Antibody variants against a polyphenol oxidase C-terminal domain-containing protein

Our target is a polyphenol oxidase C-terminal domain-containing protein from Pentapetalae, or possibly one domain of it: MAGIPTTPATFPMSLDKPTTVMVARPAKKEREKEEEEVLVIEGIEINRNEFVKFDVFINDEDEETAAGGGAEKAECAGSFVNVPHKHRNGHSGDGGKVKKTQLRIGISELLEDLGVEEDDEDVVVKLVPRCENVHVTIGGIKIENE

Our starting binder is an antibody Fv: VH: QVQLQESGPGLVKPSETLSLTCTVSGFSDKYYNDHWVRQAPGKGLEWLGVIAWNGDTHYNTPFTSRLTISVDTSKNQFSLKLSSVTAADTAVYYCARTDSSQDQHWGQGTLVTVSS VL: EIVLTQSPDFQSVTPKEKVTITCRASQSVSSFLHWYQQKPDQSPKLLIKHASESLSGIPSRFSGSGSGTDFTLTINSLEAEDAATYYCQQLLGGTWTFGQGTKLEIK

This is the structural model for those sequences.
């Protein structure tokens, strides 16, 4: 965890290579028993006509995750996928149009399965792009209670 | 409510060091970046540099030899030192803090005059 | 190093007119560009977030557009209180750059 940058020091950024960032959990006394911790990847911008995929991992120390595979790993929290739509005869394709969105992932069960303790104030998030020659930017990452 | 307040001497002699402190209240995010921005009279905004909560810094290129930004997380404060000042360093100095969602909180600004 | 160039530097405008201010970045900043309004003796006030996002408490006559290197702030039906200096700011990678500013005055 030493040397891993935090979210304010990393974002906003272009996701053109595997990126690891330290993300703060909500304060211990704000974590209620019935609330879910939600990882929020915000300010995602893509060209809606491009295929975009990236995988999201929590506390993943495996160096080979970036090289491929790993979506089935216990550390995988989820994925972002954009599938461009093309239609014949009267279907629109807004070539070059920017899409702004976010990804929200419930992570409470994952954190328990990974052995993250109540006193652990942070988690390490790894973003791994799974497509080449595409343009995706990310505005920020945070963890909220819902 | 998050509030930032600049403090320090309003008058600094040429060749001396300009020193300011920003005190932050009402801020609860664990991670943040702290910025200094200045504005000379009648001129535009000029970014000076940033310090992260862990002490990592990045200074705007013209200031790399004269600027030091520091943070004291226990006091919820961050500071600016600009050495070897001249009249060209006369400006209103603003502090600002960003959180993990990139929301920005600005101080009200403080005028520092560099004059004999 | 990213440079932001605004146009125009100064404009004298009549109330109720549409006003357009541009900001050009020397390299792509995606949509990570903010617009600020600054009135005399005040701190800059955020008007538009991330090129085009509206903000609570900001009049709807303010809008932003653009992505990459070319950005526009538009004031539809200018009001007297809009006399101010406007700045664009890029924030990509956690460092900031400001445009040189555009001053609007009311005729």
């Amino acid at each position: 965890m030493a040397g891993i940058p935090t979210t304010p020091a990393t974002f906003p950024m272009s996701l053109d290579k595997p990126t690891t960032v330290m993300v703060a959990r909500p304060a211990k006394k704000e974590r209620e028993k019935e609330e879910e911790e939600v990882l929020v990847i915000e300010g995602i911008e893509i060209n809606r006509n491009e295929f975009v995929k990236f995988d999201v991992f929590i506390n993943d120390e495996d160096e080979e995750t970036a090289a491929g595979g790993g979506a089935e790993k216990a550390e995988c929290a989820g994925s972002f996928v954009n599938v461009p739509h093309k239609h014949r005869n009267g279907h629109s394709g807004d070539g070059g149009k920017v899409k702004k969105t976010q990804l929200r992932i419930g992570i409470s069960e994952l954190l328990e399965d990974l052995g993250v303790e109540e006193d652990d104030e942070d988690v390490v998030v790894k973003l791994v792009p799974r497509c080449e020659n595409v343009h995706v930017t990310i505005g920020g990452i945070k963890i909220e209670n819902e | 409510q998050v509030q930032l307040q600049e403090s320090g001497p309003g008058l600094v002699k040429p060749s001396e060091t300009l020193s300011l402190t920003c005190t932050v209240s009402g801020f609860s995010d664990k991670y943040y970046n702290d910025h200094w921005v200045r504005q000379a009279p009648g001129k535009g905004l000029e970014w000076l540099g940033v310090i992260a909560w862990n002490g990592d810094t990045h200074y705007n290129t013209p200031f790399t030899s004269r600027l030091t930004i520091s943070v004291d997380t226990s006091k919820n404060q961050f500071s600016l030192k600009l050495s070897s000042v001249t009249a060209a360093d006369t400006a209103v100095y603003y502090c600002a803090r960003t959180d993990s969602s990139q929301d920005q909180h600005w101080g009200q600004g403080t005028l520092v005059t560099v004059s004999s | 190093e990213i440079v932001l160039t605004q146009s125009p530097d100064f404009q004298s405008v009549t109330p109720k007119e549409k006003v357009t201010i541009t900001c050009r970045a020397s390299q792509s900043v995606s949509s990570f560009l903010h617009w600020y309004q600054q009135k005399p003796d005040q701190s800059p006030k955020l008007l538009i977030k991330h090129a085009s996002e509206s903000l609570s408490g900001i009049p709807s006559r303010f809008s932003g557009s653009g992505s990459g290197t070319d950005f526009t702030l538009t004031i539809n039906s200018l009001e007297a209180e809009d006399a101010a200096t406007y700045y664009c700011q890029q924030l990509l990678g956690g460092t900031w750059t400001f445009g040189q500013g555009t001053k609007l005055e009311i005729k």

The site combines target loops, including Thr6 to Pro12, with strands carrying Met22 to Ala24 and Gly139 to Ile143. Glu42, Glu45, Glu121 and Asp122 supply negative charge. Binder residues are labelled VH or VL, all others are the target's, and numbering is sequential along each chain.

Every structure and change in binding here is computed, not measured. Each round mutates the best design so far, the incumbent.

We begin with VH Tyr31Lys and VH Ser100Met, together a large predicted loss for binding. The tyrosine lies against Thr6, Pro8, Met22 and Ala24 and hydrogen-bonds to Asp122, while the serine only grazes the target. The variant has no reliable placement, so we cannot apportion blame. The start remains the incumbent.

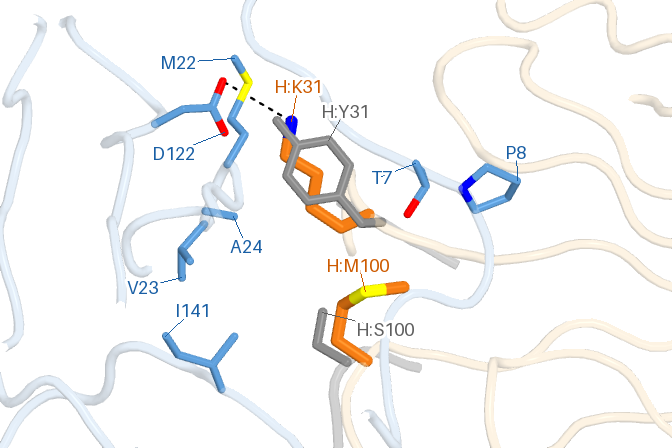
VH Tyr31Lys and VH Ser100Met near Pro8, Ala24, Asp122 and Ile141, with old side chains gray, new ones orange and target residues blue. In every panel, a dashed line is a polar contact in that particular model; a bond that most other predictions lack is treated as absent in the text.

Next come VH Lys30Arg and VH His58Lys, a predicted improvement on the incumbent. Arginine preserves the salt bridges to Glu121 and Asp122, and the new lysine just reaches Thr10, although some contacts with Thr6 and Pro8 disappear elsewhere. Arginine's broad charged group may span two carboxylates better, but neither mutation is tested alone. Both carry forward.

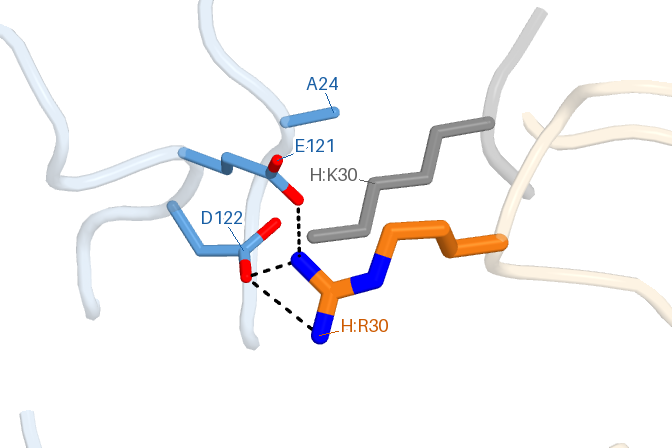
VH Lys30Arg with target Ala24, Glu121 and Asp122.

Swap in VH Arg30Tyr and the binder is predicted to end up far weaker. A neutral ring cannot replace the salt bridges to Glu121 and Asp122, and no dependable complex emerges. This single mutation suggests that positive charge matters here, and the arginine stays.

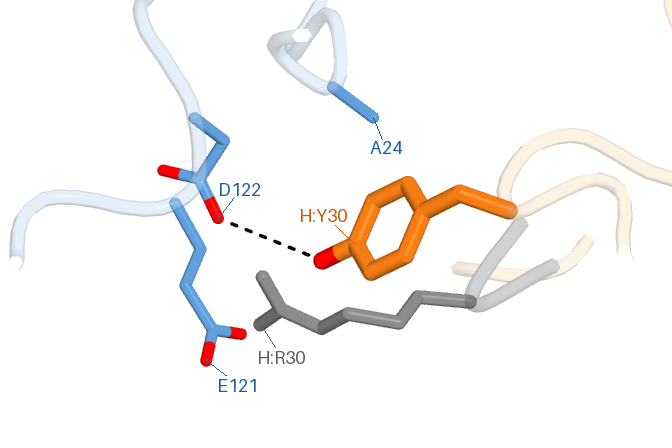
VH Arg30Tyr with target Ala24, Glu121 and Asp122.

Under VH Tyr31Ser, predicted binding is essentially unaffected. Serine merely brushes Ala24, giving up tyrosine's packing and its hydrogen bond to Asp122. New hydrogen bonds, from VH Arg30 to the Glu121 backbone and from VH Ser101 to Glu42, may compensate. The ring appears dispensable, but the incumbent stands.

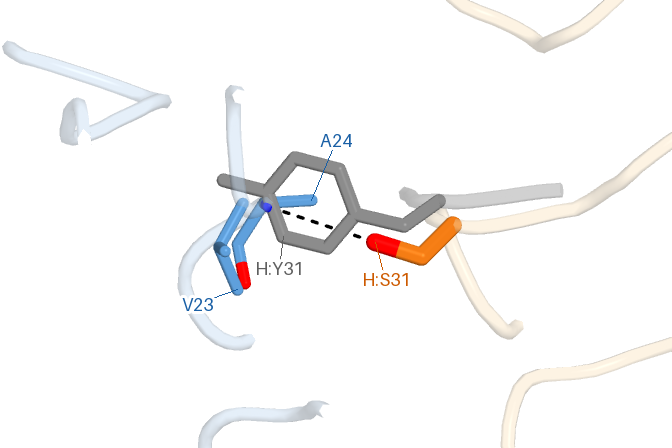
VH Tyr31Ser near target Val23 and Ala24, with the old binder laid onto the new pose.

The variant with VH Lys58Glu and VL Ser30Ile is expected to bind far worse. The outgoing residues make only glancing contacts, lysine with Thr10 and serine with Glu45 and Thr137. Those do little to explain why the variant cannot be placed with confidence, and we keep neither mutation.

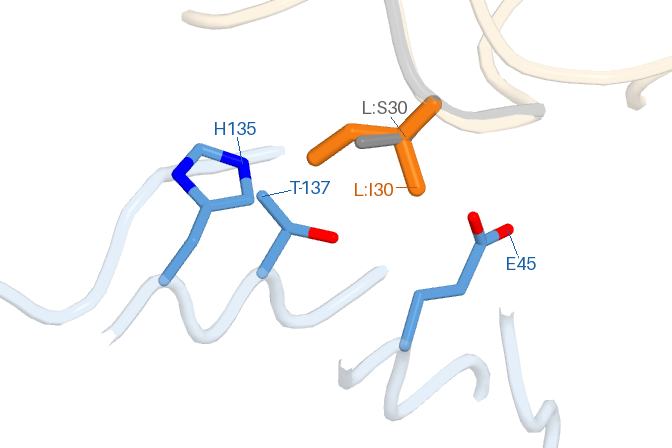
VL Ser30Ile near target Glu45, His135 and Thr137, with the variant laid onto the earlier pose.

VL Phe32Ile with VL Leu92Trp is a large computed loss for binding. In the incumbent, the phenylalanine rests on Pro12, Thr137 and Gly139, and the leucine on Met13. The variant finds no convincing fit. Losing a flat ring, adding a bulky one, or both could be responsible, and the pair is dropped.

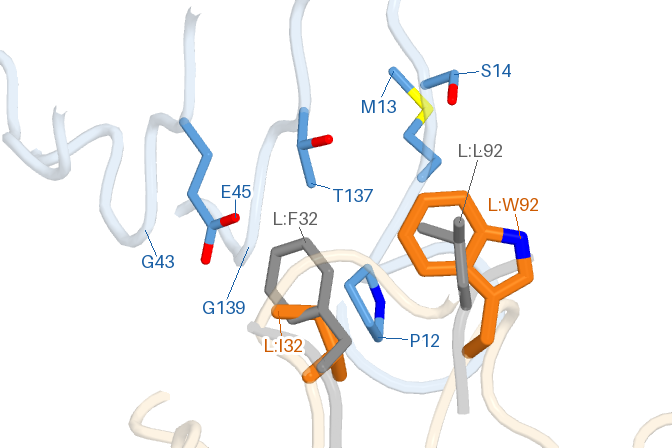
VL Phe32Ile and VL Leu92Trp with target Pro12, Met13, Thr137 and Gly139.

The next round brings VL Ser30His and VL Ser31Lys, a steep predicted regression from the incumbent. VL Ser31 hydrogen-bonds to Glu45 through both backbone and side chain. Lysine might seem a natural partner for that acid, yet no trustworthy arrangement results. Perhaps this loop cannot accommodate the two larger residues. Both serines stay.

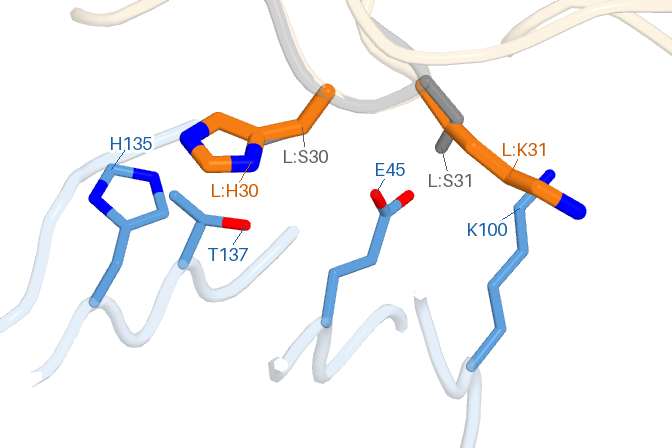
VL Ser30His and VL Ser31Lys near target Glu45, Lys100 and Thr137, with the variant laid onto the earlier pose.

Put in VL Leu91Trp and we have a far weaker predicted binder. Leucine sits against Pro12, whereas the tryptophan variant has no well-defined position on the target. The likely reading is that there is too little room for an indole ring, and the incumbent holds.

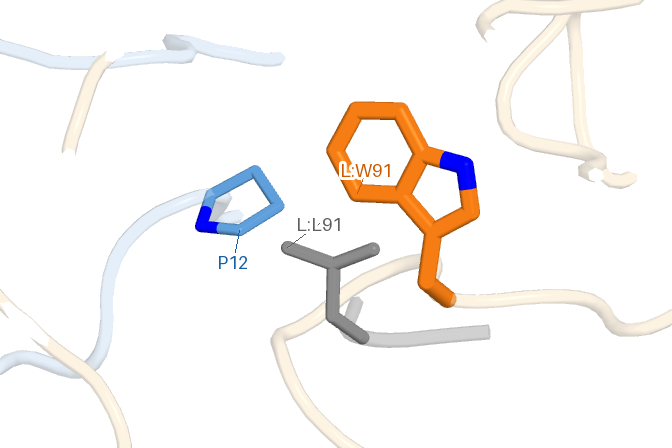
VL Leu91Trp with target Pro12.

Under VL Ser31Asp, modelled binding is worse. Hydrogen bonds to Glu45 give way to two negative charges side by side, and VL Phe32 trades contact with Gly139 for Glu45. The aspartate does form a salt bridge with Lys100, but that apparently falls short of covering the cost. We retain serine.

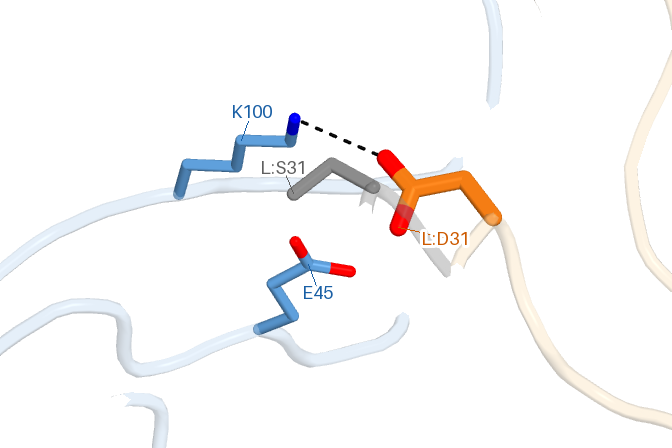
VL Ser31Asp with target Glu45 and Lys100.

The variant carrying VL Ser30His and VL Gly93Ser is predicted to bind worse. Histidine settles against Thr137, and the new serine preserves glycine's backbone hydrogen bond with Pro12. However, VL Ser31 loses its backbone bond to Glu45, and VL Leu92 leaves Met13. The penalty may come through these neighbours, and neither mutation is kept.

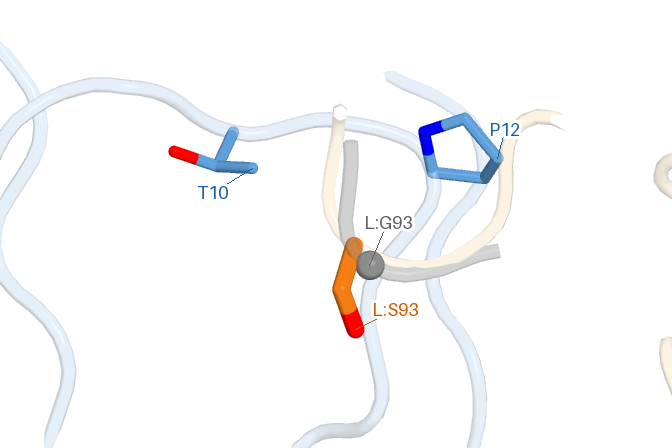
VL Gly93Ser with target Thr10 and Pro12.

VH Asn33Ser with VL Leu91Pro is a predicted gain for binding. Where asparagine hardly reaches Ala9, serine nestles against Pro8 and Ala9 and hydrogen-bonds to the Ala9 backbone. Proline maintains the Pro12 contact. VH Ala52 and VH Trp53 now meet Thr6, and VH Asn54 bonds to the Ile4 backbone. A closer fit to this loop may explain the gain, though the credit belongs to the pair. This becomes the incumbent.

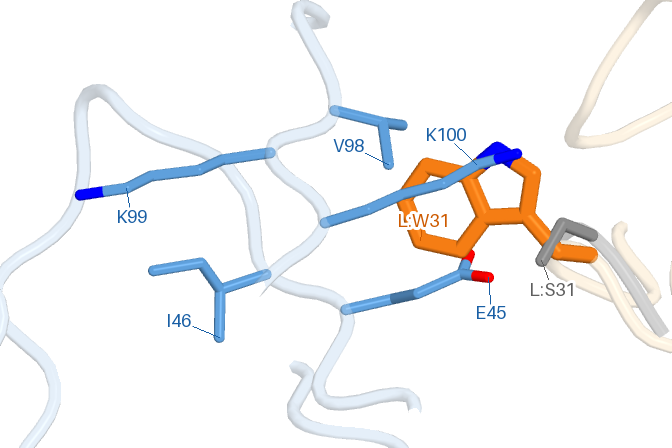
VL Ser31Trp near target Glu45, Ile46 and Lys100, with the variant laid onto the earlier pose.



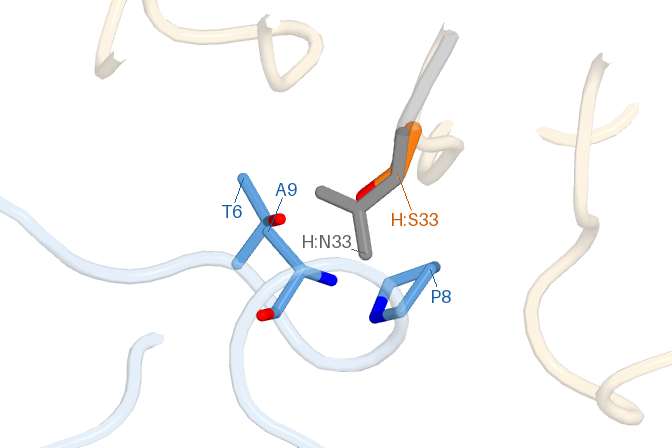
VH Asn33Ser with target Thr6, Pro8 and Ala9.

One round belongs just before that pair, while leucine still occupies VL position 91: VL Ser31Trp with VL Leu91Tyr, a large predicted regression from its incumbent. Bulky rings replace the serine bonded to Glu45 and the leucine on Pro12, and no reliable complex forms. Crowding is plausible at either position, and neither mutation carries forward.

Now swap VH Arg30Leu and VH Ser33Thr into the new incumbent, and the binder is predicted to be far weaker. Leucine makes no lasting contact in place of the two salt bridges, threonine only skims Thr10, and the antibody shifts on the target. Lost charge would fit the earlier tyrosine result, but threonine may contribute too. Both are discarded.

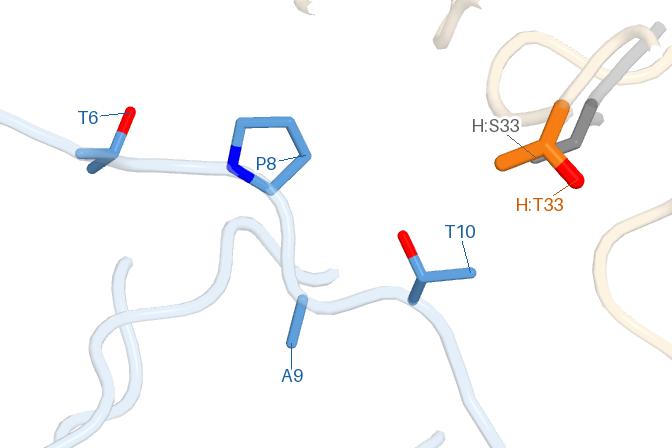
VH Ser33Thr with target Thr6, Pro8, Ala9 and Thr10.

Under VL Pro91Ile, computed binding is about the same. Isoleucine also rests on Pro12, while VH Ala52 and VH Asn54 lose touch with Thr6 at little apparent cost. A modest aliphatic side chain seems sufficient here. Proline stays.

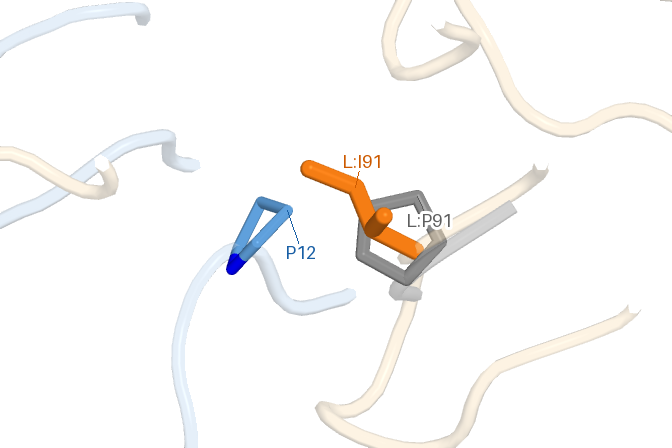
VL Pro91Ile with target Pro12.

The VH Tyr31Asn variant is predicted to bind better. Tyrosine touches Pro8, Val23 and Ala24 and bonds to Asp122, whereas asparagine lies against Ala24 and hydrogen-bonds to its backbone. The antibody repositions, bringing VH Trp53 onto Val23 and Ala24 and bonding VH Arg30 to the Arg25 backbone. These gains seem to outweigh the lost Asp122 salt bridge and VH Ser33's lost Pro8 contact and Ala9 bond. Asparagine carries forward.

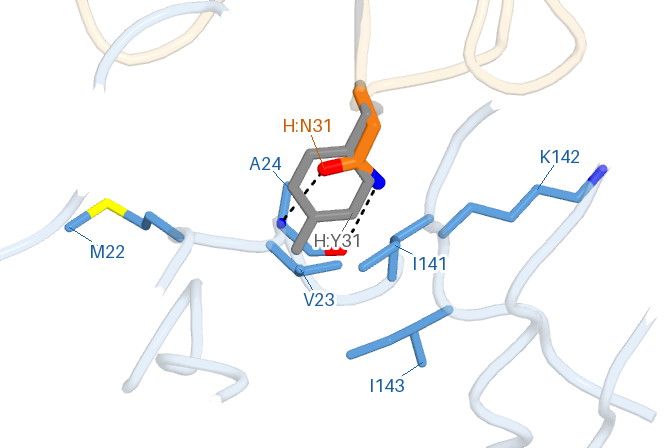
VH Tyr31Asn near target Met22, Val23 and Ala24, with the old binder laid onto the new pose.

Then come VH Trp53Gln and VL Gly93His, a predicted loss for binding. Tryptophan covers Met22, Val23, Ala24 and Asp122, while glutamine scarcely meets Ala24. Histidine keeps the Pro12 backbone bond and adds contacts with Thr10, Met13 and Ser14. Losing the broad ring may outweigh those additions, though the two effects are not separated. The incumbent stands.

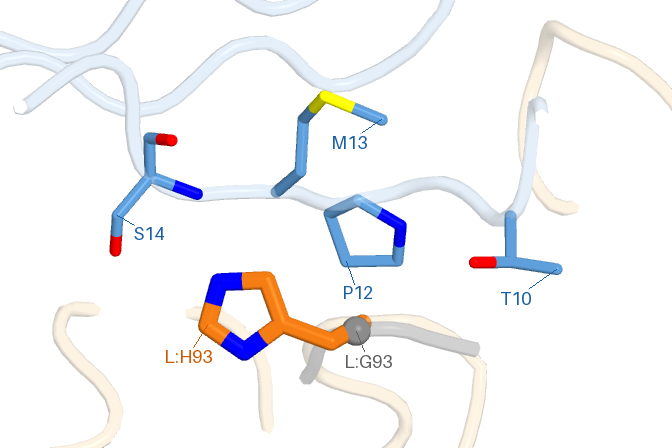
VL Gly93His with target Thr10, Pro12, Met13 and Ser14.

The best design therefore carries VH Lys30Arg, VH Tyr31Asn, VH Asn33Ser, VH His58Lys and VL Leu91Pro. It has a confidently modelled interface and is predicted to bind far better than the start: VH: QVQLQESGPGLVKPSETLSLTCTVSGFSDRNYSDHWVRQAPGKGLEWLGVIAWNGDTKYNTPFTSRLTISVDTSKNQFSLKLSSVTAADTAVYYCARTDSSQDQHWGQGTLVTVSS VL: EIVLTQSPDFQSVTPKEKVTITCRASQSVSSFLHWYQQKPDQSPKLLIKHASESLSGIPSRFSGSGSGTDFTLTINSLEAEDAATYYCQQPLGGTWTFGQGTKLEIK

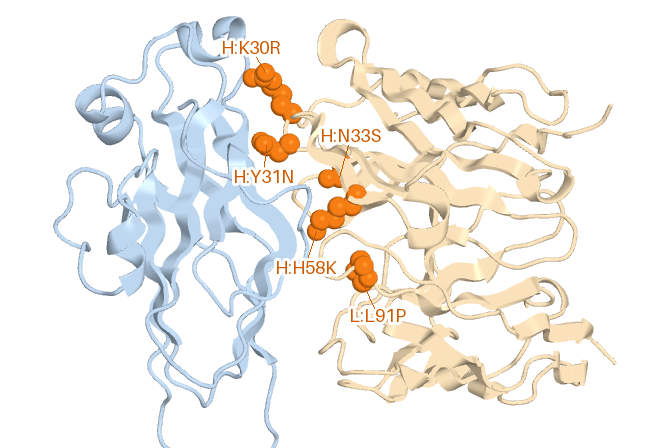
The whole final complex, with the target pale blue, the binder pale orange and side chains that differ from the start as orange spheres.

So what does this target want? On VH, the predictions favor a positive side chain at position 30 facing Glu121, asparagine at 31 to bond with the Ala24 backbone, and probably a broad aromatic at 53 over Met22 to Ala24. VH Ser33 and VH Lys58 have support only as members of pairs.

On VL, they favor a small, neutral hydrogen-bond donor at 31 for Glu45 and a compact nonpolar residue at 91 against Pro12. VL Phe32, VL Leu92 and the backbone of VL Gly93 complete the contacts around that proline. They argue against removing the charge at VH 30, placing an acid beside Glu45, or forcing large aromatic rings into VL 91.